Client: The target is a germin-like protein from Phaseoleae: MPIPHYLHTKSIHPSSKMKMIHVLFLFALVSFTSHASVNDFCVADLKGPDSPSGYQCKPPNTVTVDDFVFSGFVAGNTTNTFNAALTSAFVTDFPGVNGLGVSVARLDIAKGGSIPMHTHPAATELLIMVEGQITAGFMTPTALYTKTLKPGDIMVFPQGQLHFQVNSGNGKATAFLAFSSANPGAQLLDLLLFGNTLPSDLVAQTTFLDVAQVKKVKARFGGRG

The starting minibinder is: MTKQEHRIEDLEWRIAKTQAKIDALEAKEAAGTITYVEDFKLMQNRNRLDILKAELAEAKAQG

Backbone model:
Amino acid sequence: MPIPHYLHTKSIHPSSKMKMIHVLFLFALVSFTSHASVNDFCVADLKGPDSPSGYQCKPPNTVTVDDFVFSGFVAGNTTNTFNAALTSAFVTDFPGVNGLGVSVARLDIAKGGSIPMHTHPAATELLIMVEGQITAGFMTPTALYTKTLKPGDIMVFPQGQLHFQVNSGNGKATAFLAFSSANPGAQLLDLLLFGNTLPSDLVAQTTFLDVAQVKKVKARFGGRG
Amino acid sequence: MTKQEHRIEDLEWRIAKTQAKIDALEAKEAAGTITYVEDFKLMQNRNRLDILKAELAEAKAQG
């Protein structure tokens, strides 16, 4: 049985042919980059310069299993202004995570302590509740998401969202944090508004705070203006 | 150098760098000029120093 019409290639639209060529080029480009130098790991060379893509790798013959182990994940000292401690295992503390898209921290909050409003510009955060009680939450433009967490609960804070943690219990609280980056960064709301030289009139104008309030809070955080 | 000797040298370098940060922040604390951010950094670096010293002691004990 002849199949006489399979060669009607004239129906191929010129824009479709161009799209197919672009898709094939993109596949070739991805395949070519997949054959580039691929390392199983890149333990950070902390003595070297960093780059937008992280630290350079230290020589493979200096790498040991200890580069992939962080042994300091113990309770921090909460006797301070914050009544809280953050024990970070980010790339500068834990060179083995360099370029792996993950890091961790431990949060210890004494009774009455808190972690102020902040964001992680480079990472999503998971909070794993271990001991005590923490009230935590984050905001979107349209909603507030808060929860009082008990041991065994896990809460996610999407990347870049403003969020907080407060010890809402009667004793110490402990949580483990995981981040979708080896270096999540942090921007604390208070410091961004009040801990610098941005003029108080501009802060007031852009936040609808009274200028007298802005000046008072700036004095507390060591800001000027 | 052996891998163990490289680890010890790295830990000593990180301790020295962390201690220098602490010394600078403690000078501001003593002068009464330390800010809220700097006080938080001081707490973090003191905790880091304790962790690093414990790791160095372990590394030296393993020979």
């Amino acid at each position: 049985m002849p199949i006489p019409h399979y060669l009607h290639t004239k129906s191929i639209h010129p824009s479709s042919k161009m799209k197919m060529i672009h898709v094939l080029f993109l596949f070739a480009l991805v395949s070519f980059t997949s054959h580039a130098s691929v390392n199983d790991f890149c333990v950070a060379d902390l003595k070297g310069p960093d780059s937008p893509s992280g630290y350079q790798c230290k020589p493979p013959n200096t790498v040991t299993v200890d580069d992939f182990v962080f042994s300091g994940f113990v309770a921090g000292n909460t006797t301070n202004t914050f009544n809280a401690a953050l024990t970070s295992a980010f790339v500068t503390d834990f060179p083995g995570v360099n370029g792996l898209g993950v890091s961790v921290a431990r949060l210890d909050i004494a009774k009455g302590g808190s972690i102020p409003m902040h964001t992680h510009p480079a990472a999503t955060e998971l909070l794993i509740m271990v001991e005590g009680q923490i009230t935590a939450g984050f905001m979107t433009p349209t909603a507030l998401y808060t929860k009082t967490l008990k041991p065994g609960d896990i809460m996610v804070f999407p990347q870049g969202q403003l969020h907080f943690q407060v010890n809402s219990g009667n004793g110490k609280a402990t949580a483990f944090l995981a981040f979708s980056s080896a270096n999540p960064g942090a921007q604390l709301l208070d410091l961004l508004l009040f801990g610098n030289t941005l003029p108080s009139d501009l802060v007031a104008q852009t936040t609808f705070l009274d200028v007298a309030q802005v000046k008072k809070v700036k004095a507390r955080f060591g800001g000027r203006g | 150098m052996t891998k163990q000797e490289h680890r010890i040298e790295d830990l000593e370098w990180r301790i020295a760098k962390t201690q220098a940060k602490i010394d600078a922040l403690e000078a501001k604390e003593a002068a009464g000029t330390i800010t809220y951010v700097e006080d938080f950094k001081l707490m973090q670096n003191r905790n880091r120093l304790d962790i690093l010293k414990a790791e160095l002691a372990e590394a030296k004990a393993q020979g």

Consultant: All structures and outcomes here are computed rather than measured, with each effect judged by comparing predicted interfaces.

Client: The first step is Trp13→Lys in the binder's first helix, where tryptophan rests against the target's Leu46 and Lys47. What happens?

Consultant: Predicted binding is reduced, and the binder can no longer be placed reliably. Lysine probably sacrifices nonpolar contact while bringing like charge near the target's Lys47.

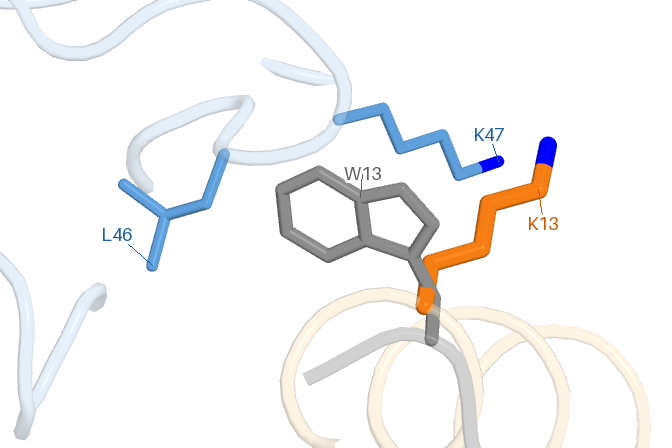
Trp13→Lys, with the old side chain gray, the new one orange, and target Leu46 and Lys47 blue. In every panel, a dashed line is a polar contact in that particular model; the text counts only contacts that most of the models share.

Client: What about Arg14→Val with Ile51→Phe? Arg14 touches target Leu46 and hydrogen-bonds to Asp93's backbone; Ile51, in the second helix, lies against target Gly72.

Consultant: That is a large predicted loss, with no dependable bound arrangement. A missing hydrogen bond, crowding by phenylalanine, or both could be responsible.

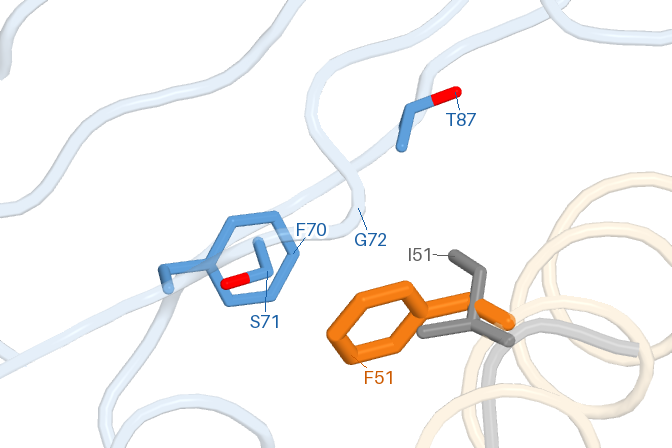
Ile51→Phe beside target Phe70, Ser71, Gly72 and Thr87.

Client: And His6→Thr with Trp13→Asp? His6, in the first helix, contacts target Thr62, while Trp13 covers target Leu46 and Lys47.

Consultant: This design is less likely to bind, by the model, and its placement is uncertain. Losing the ring at 13 may again matter, though the edits aren't separated.

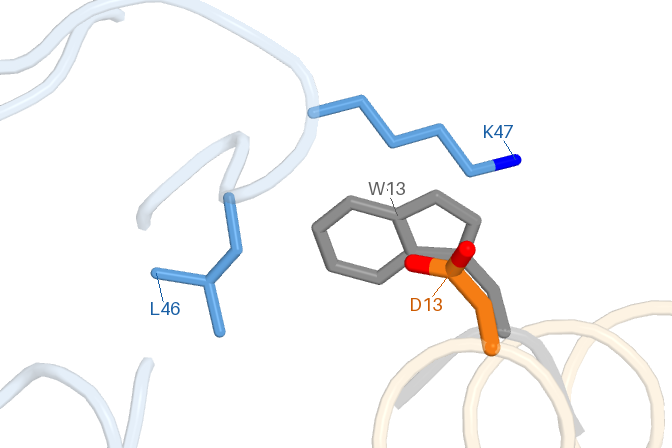
Trp13→Asp beside target Leu46 and Lys47.

Client: Suppose His6→Tyr, beside target Thr62, comes with Glu55→Arg, where the second-helix glutamate only grazes target Ser71?

Consultant: Predicted binding is improved, so this becomes the parent for further edits. Tyr6 touches target Lys58 and Thr62; Arg55 lies against target Phe70 and hydrogen-bonds to Ser71's backbone. Either edit could supply the gain.

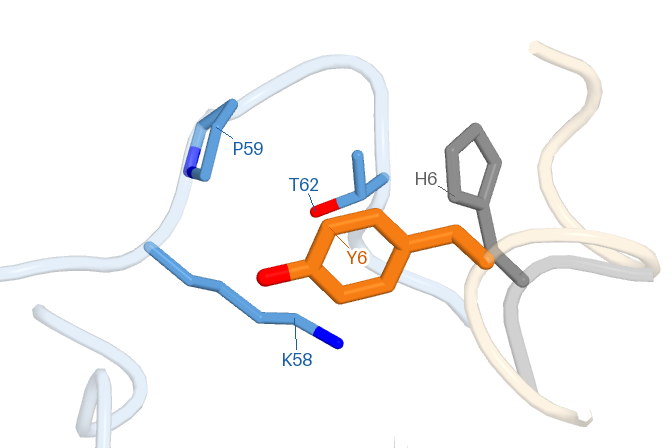
His6→Tyr beside target Lys58, Pro59 and Thr62.

Client: Next come Trp13→Phe, by target Leu46 and Lys47, and Tyr36→Asp, where the second-helix tyrosine contacts target Thr81, Phe82 and Arg220.

Consultant: The pair is predicted to stabilize the complex, and both edits carry forward. Phe13 still touches target Lys47. Asp36 gives up target Phe82 but forms a salt bridge with Arg220, a charge pairing that plausibly outweighs the lost packing.

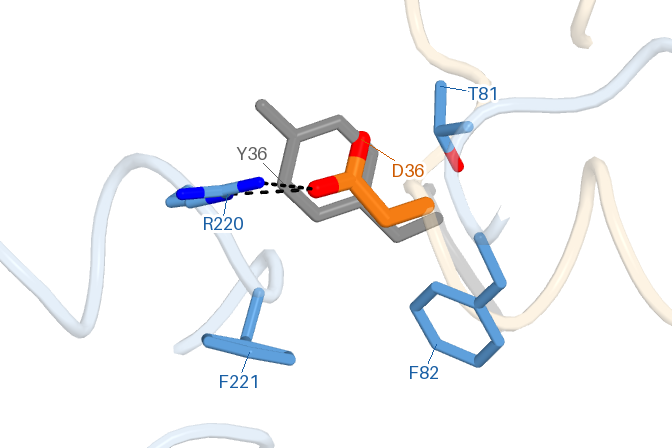
Tyr36→Asp among target Thr81, Phe82, Arg220 and Phe221.

Client: How do Tyr6→Ser and Asn47→His fare? Tyr6 now touches target Lys58, Pro59 and Thr62, and second-helix Asn47 hydrogen-bonds to target Thr87.

Consultant: Predicted binding is essentially unchanged, so the parent stays. Ser6 reaches only target Thr62, whereas His47 keeps the hydrogen bond and adds target Val74 and Gly76. The effects may cancel, or both may be small.

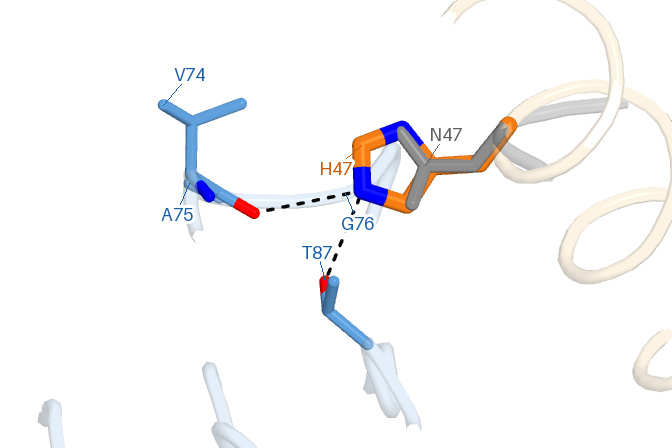
Asn47→His near target Val74, Gly76 and Thr87.

Client: What does Met43→Tyr do? This second-helix methionine just brushes target Asn77, Thr79 and Asn80.

Consultant: It makes little predicted difference and isn't kept. Tyrosine settles against all three and hydrogen-bonds to Thr79's backbone, but binder Asp39 loses contact with target Asn80, perhaps offsetting that.

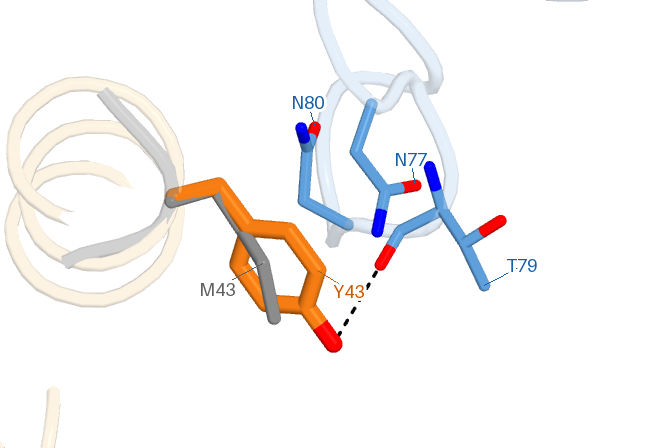
Met43→Tyr beside target Asn77, Thr79 and Asn80.

Client: And Arg55→Lys? Arginine contacts target Phe70 and hydrogen-bonds to the backbones of Ser71 and Asp93.

Consultant: Predicted binding holds about level, and the parent remains. Lysine scarcely reaches those residues, suggesting that arginine's particular contacts are dispensable.

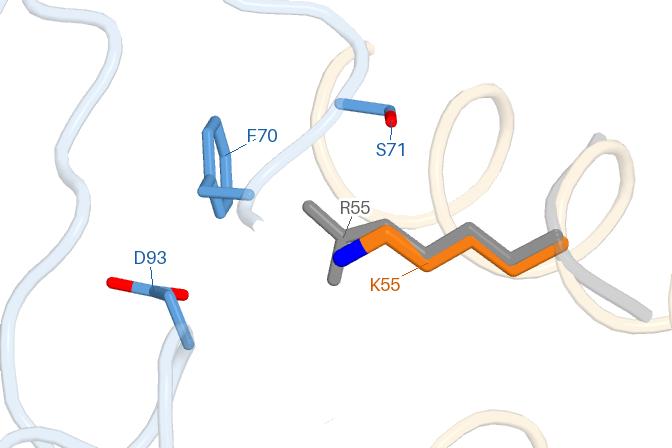
Arg55→Lys near target Phe70, Ser71 and Asp93.

Client: Tyr6→His and Phe13→Trp restore two starting residues. Tyr6 touches target Lys58, Pro59 and Thr62; Phe13 touches target Lys47. What follows?

Consultant: There is no clear predicted gain or loss, so the parent stands. His6 keeps only target Thr62, and Trp13 regains target Leu46. This hints that the earlier gains owe more to the edits at binder positions 55 and 36.

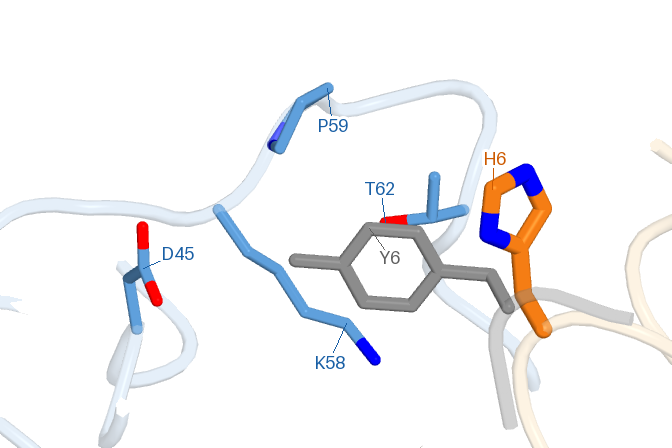
Tyr6→His near target Lys58, Pro59 and Thr62.

Client: Take Arg14→Val with Arg48→His. Arg14 contacts target Leu46, Pro95 and Asp93's backbone. Second-helix Arg48 hydrogen-bonds to target Ser88 and forms a salt bridge with Asp93.

Consultant: The design is predicted to bind far more weakly. Val14 retains only target Leu46; His48 hydrogen-bonds to target Asp93 but loses the salt bridge and Ser88. The arginines probably anchor the binder around that aspartate, though their separate shares are unknown.

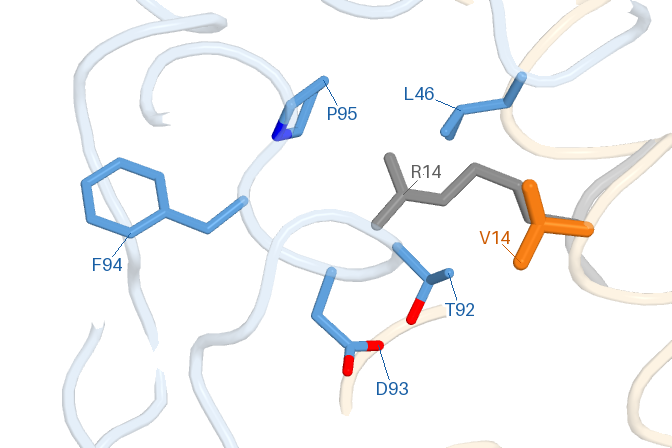
Arg14→Val near target Leu46, Asp93 and Pro95.

Client: What about Lys3→Tyr? This first-helix lysine lies along target Asn61, Thr62 and Thr64 and hydrogen-bonds to Val63's backbone.

Consultant: It is a predicted loss. Tyrosine keeps the packing without the hydrogen bond, and binder Tyr6 loses target Lys58 and Pro59. A slender, flexible side chain seems to fit better here.

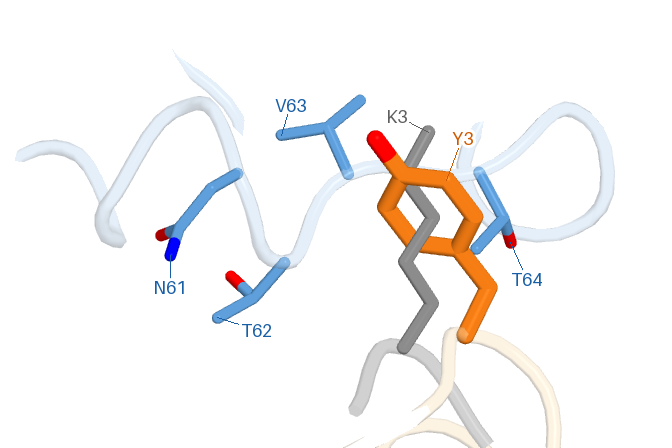
Lys3→Tyr beside target Asn61, Thr62, Val63 and Thr64.

Client: And Asp36→Glu with Arg55→Asn? Asp36 engages target Thr81 and Arg220, while Arg55 engages target Phe70, Ser71 and Asp93.

Consultant: The design is about as likely to bind, by the model, and neither edit is adopted. Glu36 preserves the salt bridge, and Asn55 keeps only the bond to target Ser71's backbone. Since lysine and asparagine both serve at 55, removing the original glutamate may be what counts.

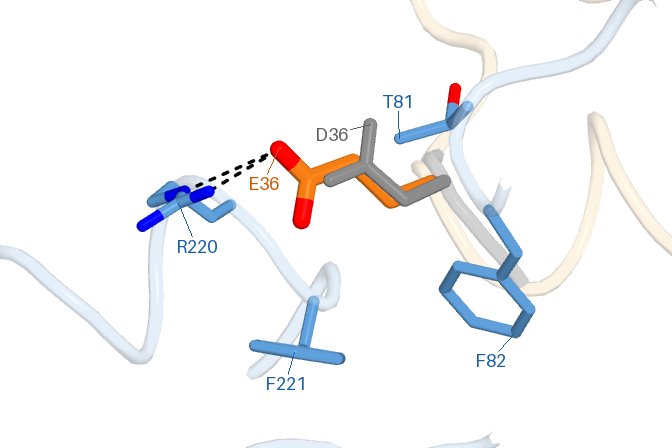
Asp36→Glu near target Thr81, Phe82 and Arg220.

Client: Now consider Tyr6→Ile and Met43→Glu. Tyr6 spans target Lys58, Pro59 and Thr62; Met43 skims target Asn77, Thr79 and Asn80.

Consultant: Predicted binding hardly moves, leaving the parent in place. Ile6 touches only target Thr62, and Glu43 hydrogen-bonds to target Asn77. Position 6 again looks tolerant.

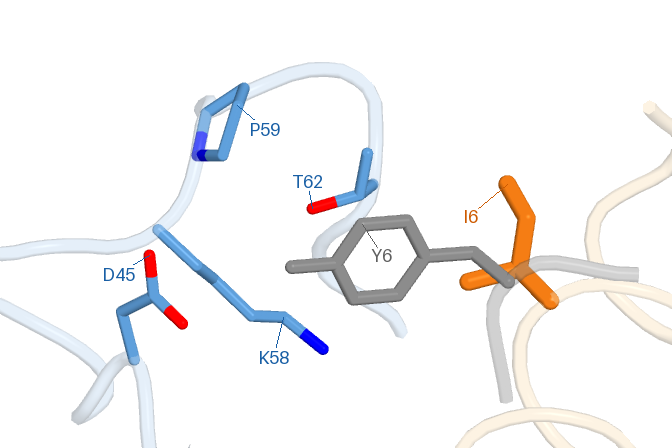
Tyr6→Ile near target Lys58, Pro59 and Thr62.

Client: What of Lys3→Glu and Phe13→Lys? Lys3 meets the target from Asn61 to Thr64, and Phe13 rests on target Lys47.

Consultant: Together they are predicted to destabilize the complex greatly, leaving no trustworthy contacts to read. Lysine at 13 is already unfavorable alone in the first step, and reversing the charge at 3 may compound that.

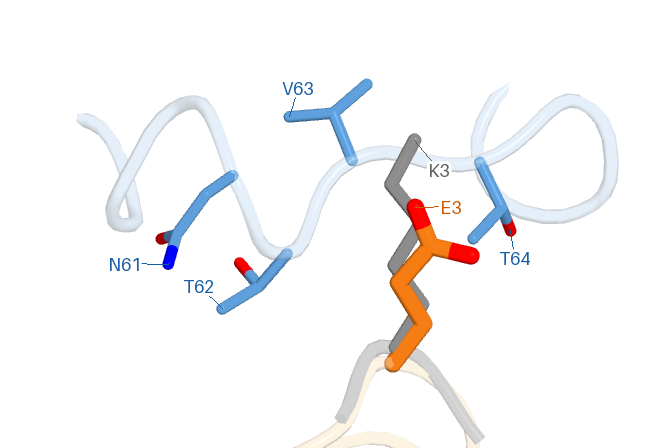
Lys3→Glu beside target Asn61, Thr62, Val63 and Thr64.

Client: How about Met43→Ser, replacing that glancing contact with target Asn77, Thr79 and Asn80?

Consultant: This design is predicted to bind more tightly and becomes the parent. Serine hydrogen-bonds to target Asn80 and Asn77's backbone. Tyrosine and glutamate also form hydrogen bonds here, so the advantage probably lies in a small hydroxyl side chain fitting both partners.

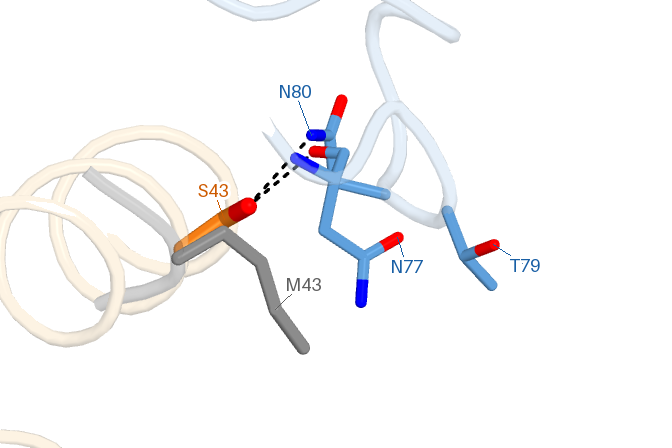
Met43→Ser beside target Asn77, Thr79 and Asn80.

Client: And Lys3→Arg with Ile51→Val? Lys3 touches target Asn61, Thr62 and Thr64, and Ile51 covers target Gly72.

Consultant: Predicted binding is reduced. Arg3 hydrogen-bonds to target Asn61's backbone and Val51 still meets target Gly72, while other contacts come and go. These shifts don't clearly explain the loss.

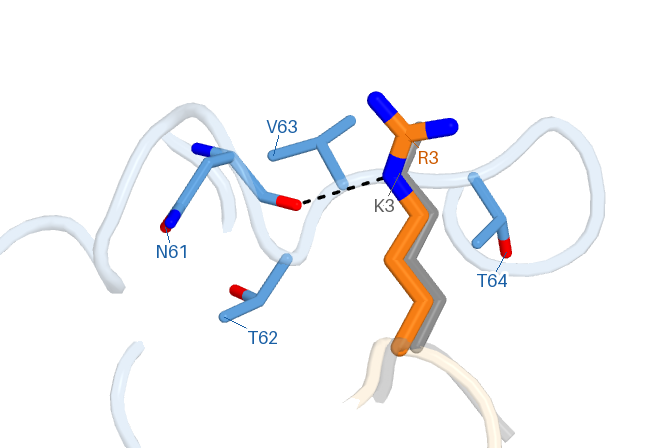
Lys3→Arg beside target Asn61, Thr62 and Thr64.

Client: Which design is best overall?

Consultant: The one carrying His6→Tyr, Trp13→Phe, Tyr36→Asp, Met43→Ser and Glu55→Arg, a large predicted gain over the start: MTKQEYRIEDLEFRIAKTQAKIDALEAKEAAGTITDVEDFKLSQNRNRLDILKARLAEAKAQG

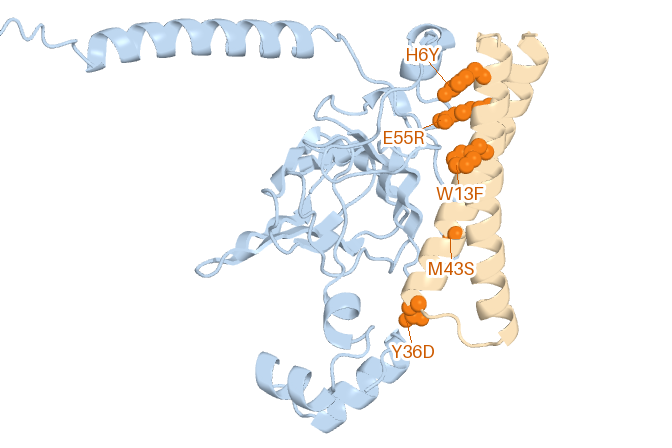
The final complex, with the target pale blue, the binder pale orange and side chains differing from the start as orange spheres.

Client: What does this target want from a binder?

Consultant: The predictions favor arginines at binder positions 14 and 48 around target Asp93, an aromatic ring at 13 against target Leu46 and Lys47, and an acidic residue at 36 facing target Arg220. They also favor serine at 43 beside target Asn77 and Asn80, and lysine at 3. Isoleucine is the safer choice at 51, although its replacements appear only in pairs. Binder Val37 and Phe40 supply nonpolar contacts but are untested.

Positions 6 and 55 look flexible, except perhaps for glutamate at 55. The predictions argue against a charged residue at 13, tyrosine at 3, and replacing the arginines at 14 and 48 together.